The target was a SnoaL-like domain-containing protein from Bacteroidota.

Target sequence: MAEPFRQYNLKSSIMKDQTKLPATISELVAAQNNYNSTAFAALFTDDAVVHDEGKQHTGIPAIRRWNEAANEKYRTKLETVHFSGDEHEGVLQVLVSGNFDGSPIRLHYNFTFEDSKIKTLKIS

Starting minibinder sequence: NDDELLNAAQYEEERNEIAVRYFFLIRPVDSNAPGLSDAEVERRVAELKRQARAELARLRARLLPGQ

Backbone model:
């Protein structure tokens, strides 16, 4: 019993992250990769805030417009690397590619959640 | 050998740090902040890109000799 788990545990740790992505995070990544800013913004709470580059985008309409403008300019795609968190907060490590110098880069998406929706997002 | 493996891992970590730093330096300028003409934005972005490339070249020379 323990011997099979030792080998599989090592491979699982190295080859894939066994932490399940919350459905909200999976949907966010899919919406971003499809450049669907309406679906992207719908994953946030009514009073949600995105913190980006010292600016704040508050509420679903502003977050949708922010994502639309960013998509038009940078065409960002995300590949998840690792997620750590619970139903209240989490950090998603992503490989981010797009129309910017140095692509791809690794960034952290820092979340808080309320009722399975995103309340805050800070990109770092 | 172990030195080459350590240097490659350190290179990737430091390469990403440099690229992330310039990503966050360039984006606010490239969003056409108030008070800047398109030409001034282009000039500032080009200078930041030159600085990024210079830092990456120095990093490669330090950690990946023979590359």
């Amino acid at each position: 019993m323990a011997e099979p788990f030792r080998q599989y545990n090592l491979k699982s740790s190295i080859m894939k992250d066994q932490t399940k992505l919350p459905a909200t995070i999976s949907e966010l990544v899919a919406a971003q990769n499809n450049y669907n800013s309406t679906a992207f913004a719908a994953l946030f709470t009514d009073d949600a805030v995105v913190h980006d580059e010292g600016k704040q985008h508050t509420g679903i309409p502003a977050i949708r417009r922010w994502n639309e403008a960013a998509n038009e300019k940078y065409r960002t795609k995300l590949e998840t690397v690792h997620f750590s968190g619970d139903e209240h907060e989490g950090v998603l490590q992503v490989l981010v590619s797009g129309n910017f110098d140095g692509s791809p880069i690794r960034l952290h998406y820092n979340f808080t959640f309320e009722d399975s929706k995103i309340k805050t997002l800070k990109i770092s | 050998n172990d030195d080459e493996l350590l240097n490659a891992a350190q290179y990737e970590e430091e390469r990403n740090e440099i690229a992330v730093r310039y990503f966050f330096l360039i984006r606010p300028v490239d969003s056409n902040a108030p008070g800047l003409s398109d030409a001034e934005v282009e000039r500032r972005v080009a200078e930041l890109k030159r600085q990024a490339r210079a830092e990456l070249a120095r990093l490669r020379a330090r950690l990946l000799p023979g590359q």

All structures were modelled and all outcomes came from computed interface scores, with nothing measured by experiment.

The first variant combined Phe24Glu in the binder's first helix with Arg53Val in its second. Predicted affinity fell sharply from the baseline, the starting design, and no reliable binding mode emerged. Phe24 had rested against the target's Leu107, Ile123 and Ser124, whereas Arg53 had only grazed target Asp101. Placing a charge on a largely hydrophobic strand surface was the likelier cause, though the swaps were not separated.

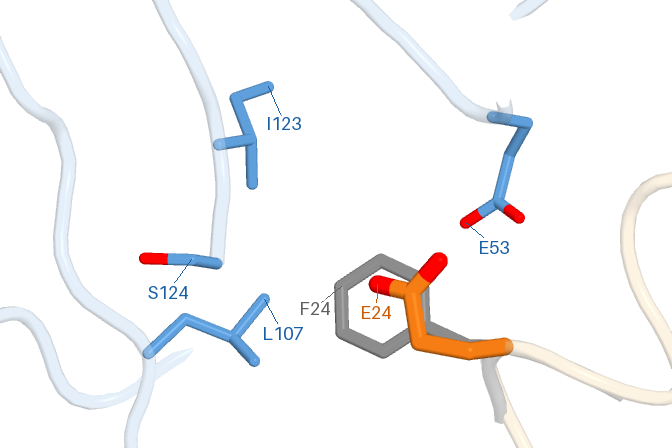
Phe24Glu laid onto the earlier pose, with the old side chain gray, the new one orange, and target Glu53, Leu107, Ile123 and Ser124 blue. In every panel, a dashed line is a polar contact in that particular model; the text goes by what most predictions agree on, which may be fewer bonds.

Phe23Met and Arg27Asn, both in the first helix, gave a variant that was inferior by the score. Phe23 had covered the target's Phe100, Ile105 and Leu107, but methionine reached only Ile105. Asn27 hydrogen-bonded to target Asp52 and Tyr74, giving up arginine's salt bridges to Asp52 and Glu53. Binder Glu12 also lost its salt bridge to target Arg106, and binder Phe24 its contact with Leu107. Thinner hydrophobic packing and lost charge pairing probably both contributed.

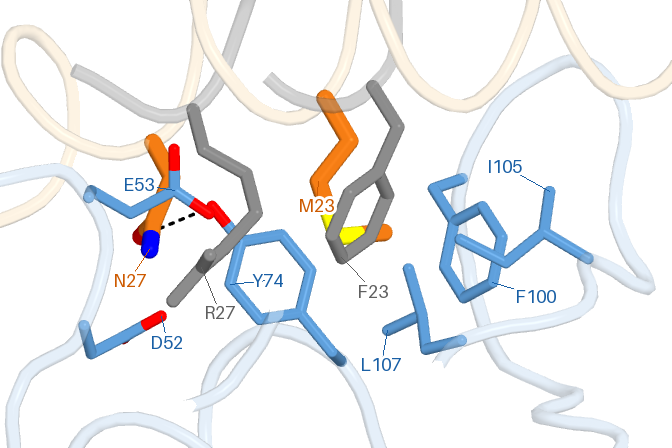
Arg27Asn and Phe23Met with target Asp52, Glu53, Tyr74, Phe100, Ile105 and Leu107.

Pairing Arg15Leu in the first helix with Lys49Asn in the second was predicted to be severely damaging. The binder could no longer be placed with confidence. Arg15 had sat near the like charge of target Arg106, so leucine might have relieved some repulsion, but Lys49 had formed a salt bridge with target Asp101 that neutral asparagine could not replace. Either swap could have caused the loss.

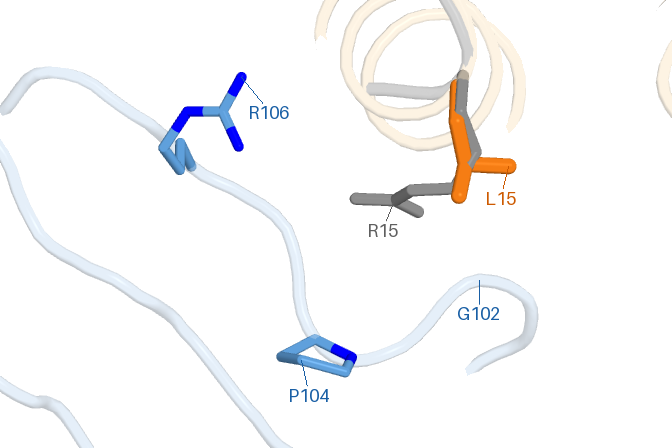
Arg15Leu laid onto the earlier pose, beside target Gly102, Pro104 and Arg106.

With Phe23Tyr and Arg53His, predicted affinity rose. Tyr23 kept an aromatic ring against the target's Phe100, Ile105 and Leu107, and His53 made a hydrogen bond to target Asp101, which arginine had scarcely reached. Binder Pro28 lost its contact with target Glu53. The new hydrogen bond offered a plausible explanation, although tyrosine may have shared in the gain. Both swaps entered the baseline.

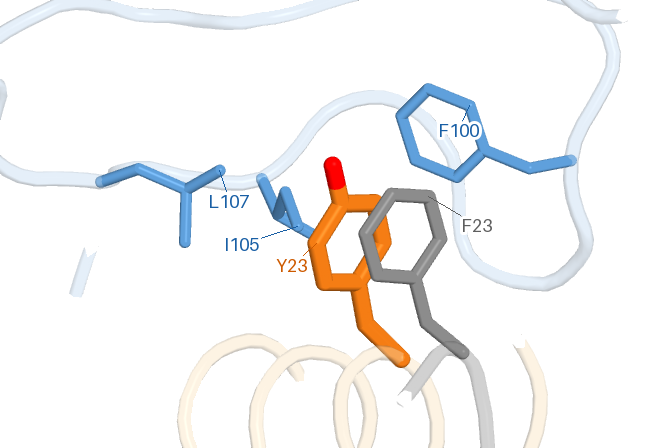
Phe23Tyr with target Phe100, Ile105 and Leu107.

Glu13Arg and Arg15Asn, in the first helix, were together predicted to be damaging. In the updated baseline, Glu13 formed a salt bridge with target Arg106, and Arg15, despite lying near that same positive charge, hydrogen-bonded to the backbone of target Pro104. Afterwards Arg13 only brushed Arg106, and Asn15 had just a marginal contact with target Tyr8. Trading specific polar interactions for glancing ones probably accounted for the decline.

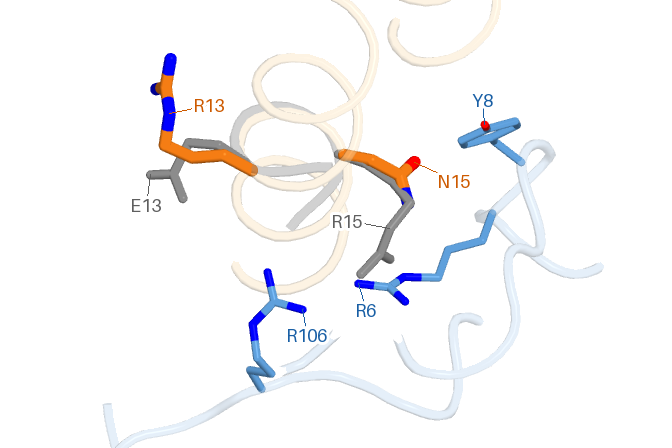
Arg15Asn and Glu13Arg, with the old binder laid onto the new pose, near target Arg6, Tyr8 and Arg106.

The variant carrying Arg15Val and Val20Leu was far inferior by the score and had no dependable docking arrangement. Valine at position 15 could not donate arginine's hydrogen bond to the target's Pro104 backbone. Val20, further along the first helix, had fitted against target Ile105 and Leu107. Leucine preserved the hydrophobic character there but may have been too long for the space, a possibility this pair could not settle.

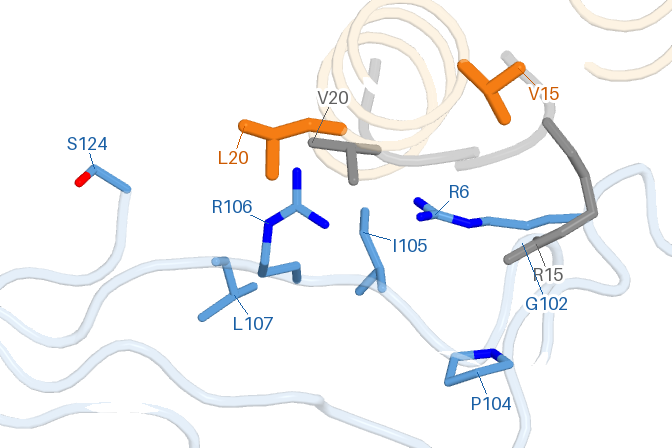
Val20Leu and Arg15Val with target Pro104, Ile105, Arg106 and Leu107.

When Arg15Asn was combined with Ala19Val, predicted affinity dropped steeply and the modelled complex became uncertain. Ala19, in the first helix, had lain against target Gly102, where the absence of a side chain allowed a close approach. Arg15Asn had cost less when paired with Glu13Arg, which suggested that branched valine crowded this target loop, adding to the loss of arginine's backbone hydrogen bond.

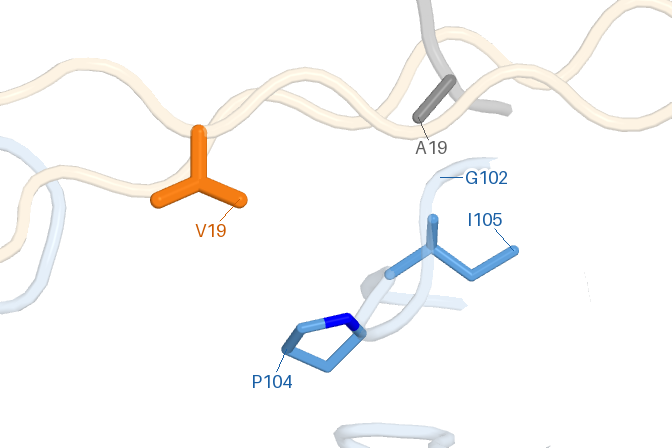
Ala19Val laid onto the earlier pose, next to target Gly102, Pro104 and Ile105.

Asn16Leu, a single swap in the first helix, was predicted to be highly damaging. Asn16 had leaned on target Arg106 and hydrogen-bonded to its backbone, and without it no credible pose was found. Leucine offered similar bulk but no polar group. This pointed to the amide's hydrogen bond as an anchor that aligned the helix with the target strand.

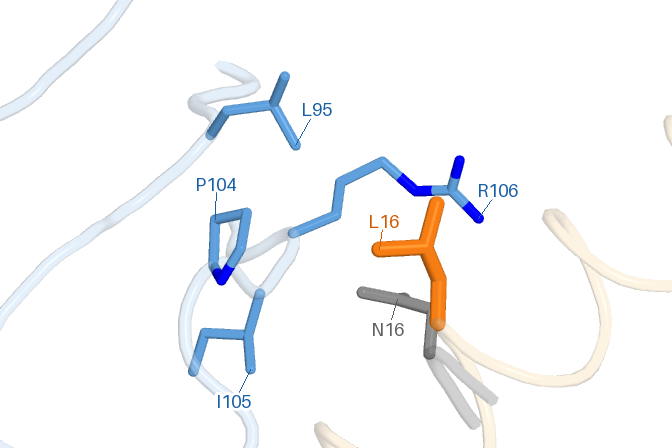
Asn16Leu with target Leu95, Pro104, Ile105 and Arg106.

Glu4Arg and Asp30Glu, at opposite ends of the first helix, produced a variant that was superior by the score and became the baseline. Position 4 had no stable contact with the target before or after. Asp30 had formed a salt bridge with target Lys73, while Glu30 made a backbone hydrogen bond with Lys73 and a hydrogen bond to target Tyr74. That rearrangement may have helped, but an indirect effect of the charge reversal at position 4 could not be excluded.

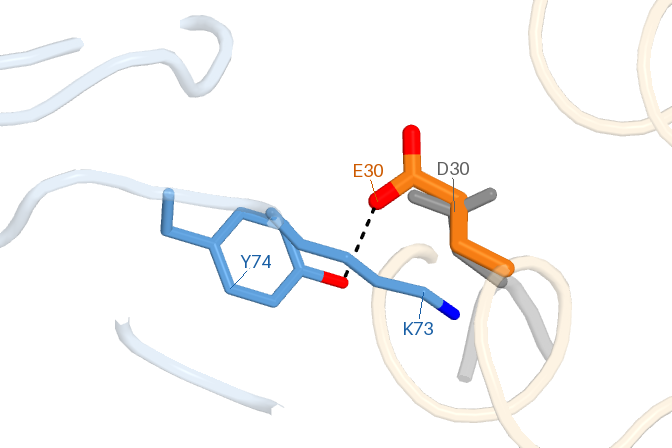
Asp30Glu with target Lys73 and Tyr74.

Glu13Arg with Val20His lowered predicted affinity greatly. Arg13 lost the salt bridge that glutamate had made with target Arg106. His20 touched target Ser124 instead of Ile105 and Leu107, the binder shifted on the target, and binder Asn32 parted from target Lys55. A larger, polar ring seemed a poor match for the hydrophobic site valine had occupied, though the charge reversal may also have mattered.

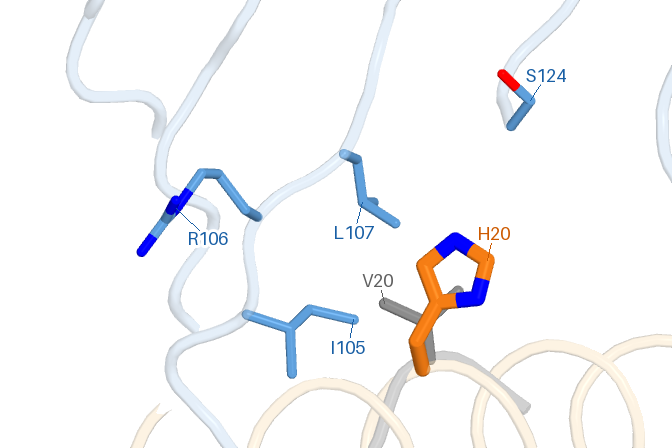
Val20His with target Ile105, Arg106, Leu107 and Ser124.

Ala52Leu, alone in the second helix, was predicted to be advantageous. Alanine had hardly reached target Asp101, whereas leucine settled against it. The pose adjusted, restoring the salt bridge from binder Lys49 to Asp101 and separating binder Asn32 from target Lys55. The gain belonged to this swap, presumably because the longer side chain filled a gap beside the target loop. Leu52 was carried forward.

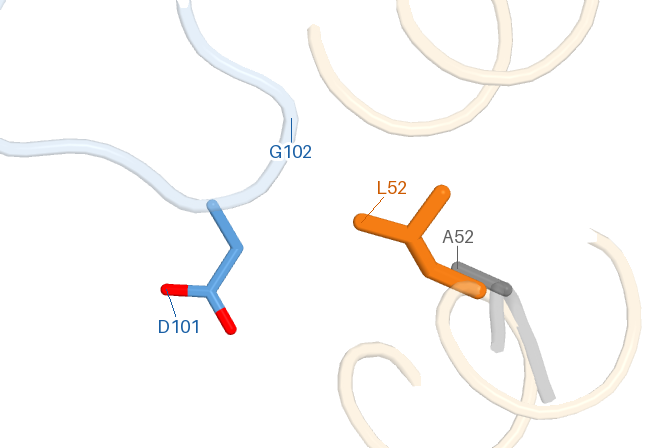
Ala52Leu with target Asp101 and Gly102.

Arg44Gln and Gln51Glu, both in the second helix, left predicted affinity essentially unchanged. Neither position engaged the target consistently with its old or new side chain, which probably explained why the shift toward negative charge mattered so little. The baseline was kept.

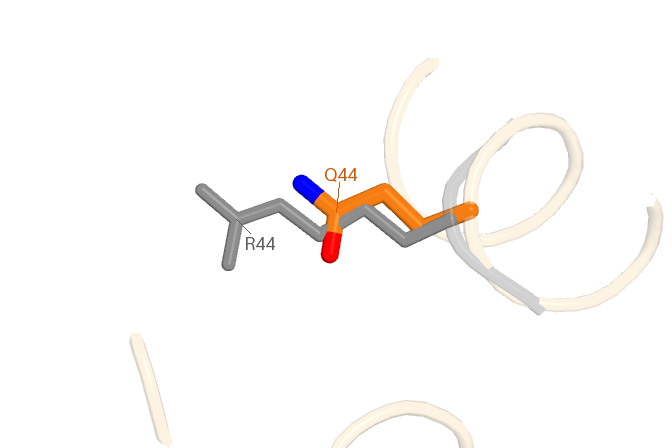
Arg44Gln, with no target residue near enough to be drawn.

Glu17Gln in the first helix, together with Arg44Gln, was predicted to be tolerated but brought no gain, and neither swap was adopted. Both positions lacked lasting target contacts before and after. Although it neighboured the sensitive Asn16, binder position 17 apparently lay outside the binding face.

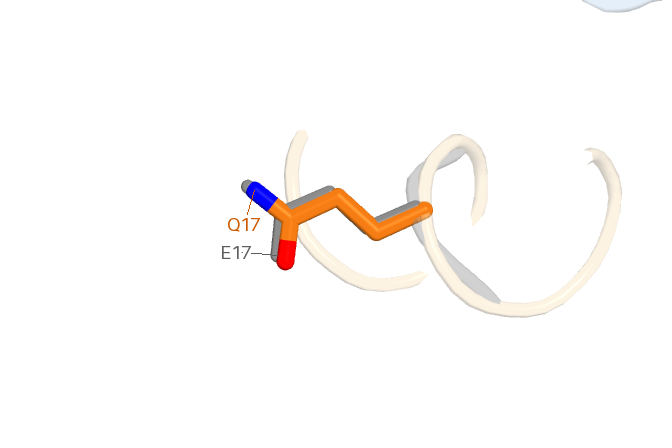
Glu17Gln, with no target residue close enough to show.

The variant with Glu30Asp and the loop swap Pro34Met was level with the baseline by the score and did not replace it. Asp30 kept the hydrogen bond to target Tyr74 and formed a salt bridge and a backbone hydrogen bond with target Lys73. Position 34 made no persistent contact either way. Both acids therefore seemed to suit position 30, weakening the idea that glutamate's length explained the earlier gain.

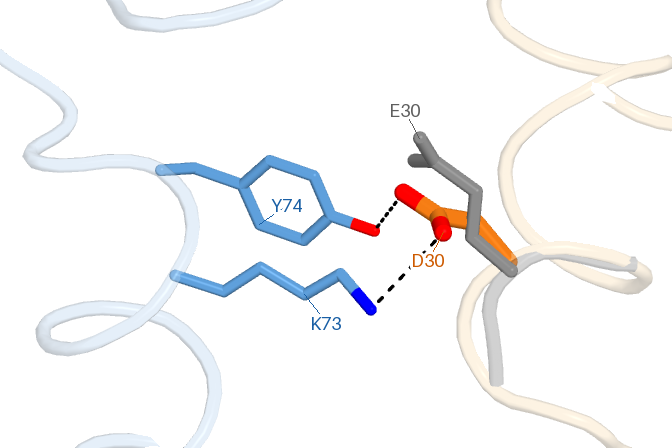
Glu30Asp with target Lys73 and Tyr74.

After Val20Ile and Phe24Met, predicted affinity fell. Ile20 retained valine's contacts with target Ile105 and Leu107, but Met24 lost Leu107 and touched only target Ser124. Binder Glu30 gained a salt bridge to target Lys73, and binder Asn32 a contact with target Lys55, without making up the difference. The contacts implicated the missing aromatic ring at position 24, although isoleucine was not tested alone.

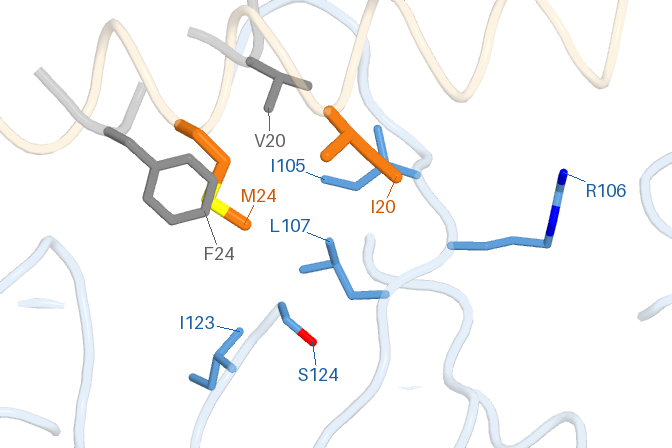
Val20Ile and Phe24Met with target Ile105, Leu107, Ile123 and Ser124.

Arg27Lys with Glu30Asp made little difference to predicted affinity, so the baseline stood. Arg27 had paired with target Glu53 and lain against Tyr74. Lysine preserved both interactions and added a salt bridge to target Asp52. Asp30 again formed a salt bridge with target Lys73 and kept the hydrogen bond to Tyr74. At these positions, complementary charge appeared to matter more than exact shape.

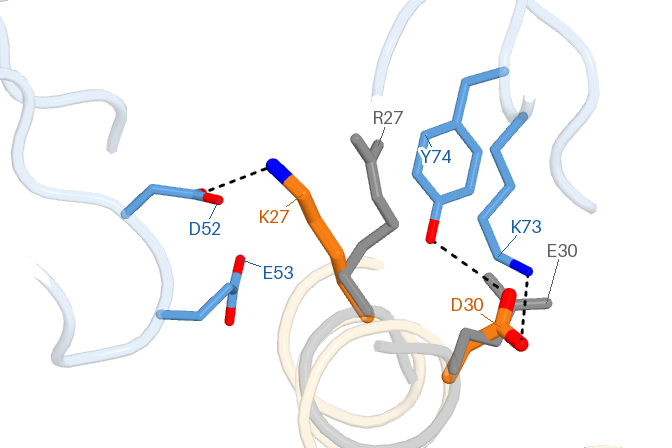
Arg27Lys and Glu30Asp with target Asp52, Glu53, Lys73 and Tyr74.

Ala19Ile and Ser31Val, both in the first helix, gave a variant that was markedly inferior by the score. Ile19 reached target Ile105 as well as Gly102. Val31 met target Ala69 and Tyr74, whereas serine had skimmed Glu53 and Lys55. Binder Glu30 and Asn32 also gained interactions with target Lys73 and Lys55, respectively. However, binder Arg15 lost its hydrogen bonds to the target backbone at Gly102 and Pro104, and binder Lys49 lost its salt bridge to target Asp101. The added bulk may have levered the binder away from that loop, outweighing the new contacts.

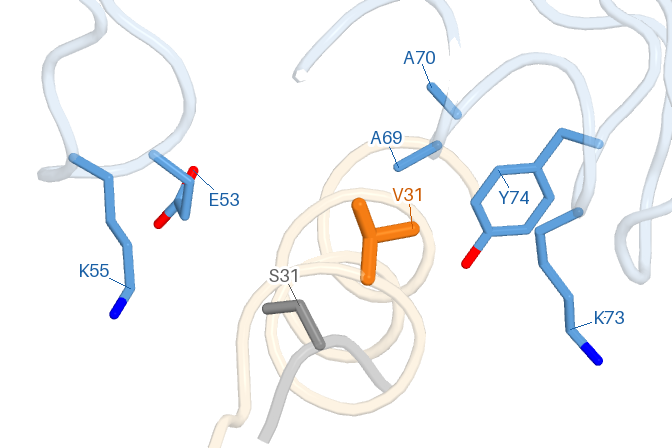
Ser31Val with target Glu53, Lys55, Ala69 and Tyr74.

Combining Tyr23Met with Lys49Glu was predicted to be very damaging and left the binder without a well-defined position. Methionine removed the ring that had spanned target Phe100, Ile105 and Leu107. Glutamate put a negative charge where lysine had paired with target Asp101, probably turning attraction into repulsion. Their separate costs remained unknown.

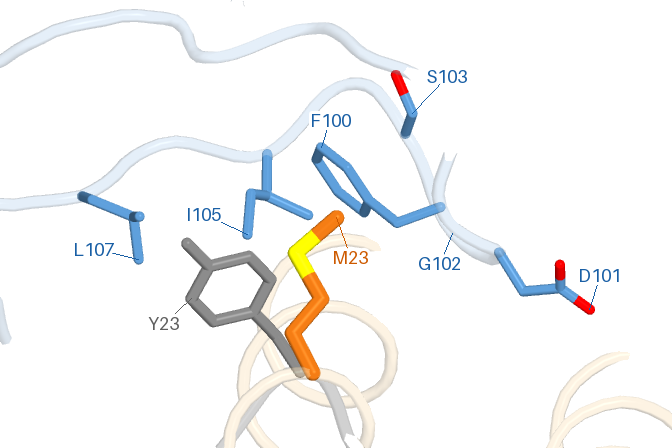
Tyr23Met laid onto the earlier pose, near target Phe100, Asp101, Ile105 and Leu107.

With Arg15Leu and Arg27Tyr, predicted affinity fell far below the baseline, and no trustworthy complex was obtained. Leucine could not reproduce Arg15's hydrogen bonds to the target backbone at Gly102 and Pro104. Tyrosine lacked the charge for Arg27's salt bridge to target Glu53. Losing polar anchors at well-separated points on the helix was a reasonable explanation.

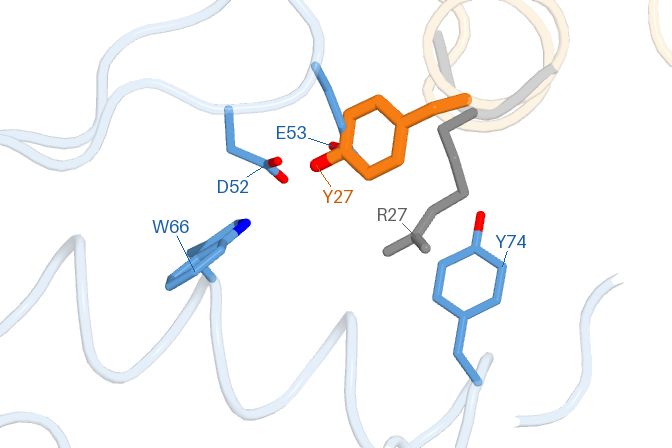
Arg27Tyr laid onto the earlier pose, among target Asp52, Glu53, Trp66 and Tyr74.

The best design overall was the baseline reached with Ala52Leu, which also carried Glu4Arg, Phe23Tyr, Asp30Glu and Arg53His. It was far superior to the start by the score, and its interface was predicted with confidence.

Final minibinder sequence: NDDRLLNAAQYEEERNEIAVRYYFLIRPVESNAPGLSDAEVERRVAELKRQLHAELARLRARLLPGQ

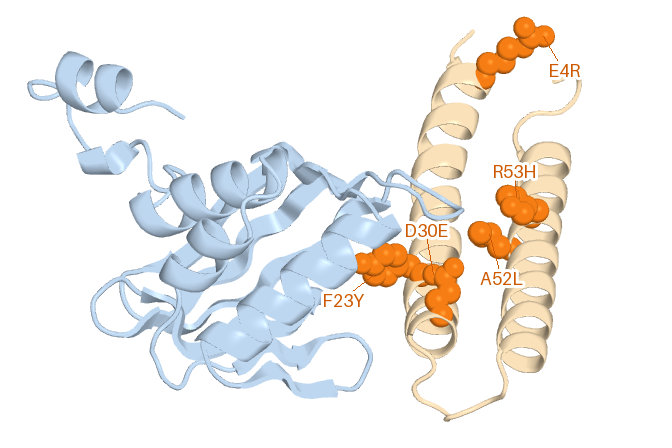
The whole final complex, with the target pale blue, the binder pale orange and the side chains that differ from the start as orange spheres.

Against this target, the predictions favored a hydrophobic centre on the binder's first helix: valine at position 20 and aromatic rings at 23 and 24, together covering target Phe100, Ile105 and Leu107. Beside it they favored a small alanine at 19 against target Gly102, and side chains able to hydrogen-bond to the target backbone, with Asn16 reaching Arg106 and Arg15 reaching Gly102 and Pro104. The evidence for Asn16 came from a single swap. Every variant lacking Arg15 also fared worse, though each carried another change.

Around that centre, the predictions favored matching charges: a glutamate at binder position 12 or 13 near target Arg106, arginine or lysine at 27 facing target Glu53, and either acid at 30 beside target Lys73 and Tyr74. On the second helix, they favored surrounding target Asp101 with a salt bridge from Lys49, packing from Leu52 and a hydrogen bond from His53. Binder positions 17, 34, 44 and 51 tolerated the swaps tried. The changes to avoid, judged mostly from paired swaps, were extra bulk at 19 or 20, loss of the rings at 23 or 24, loss of the backbone hydrogen bonds from 15 or 16, and removal of the positive charge at 27 or 49.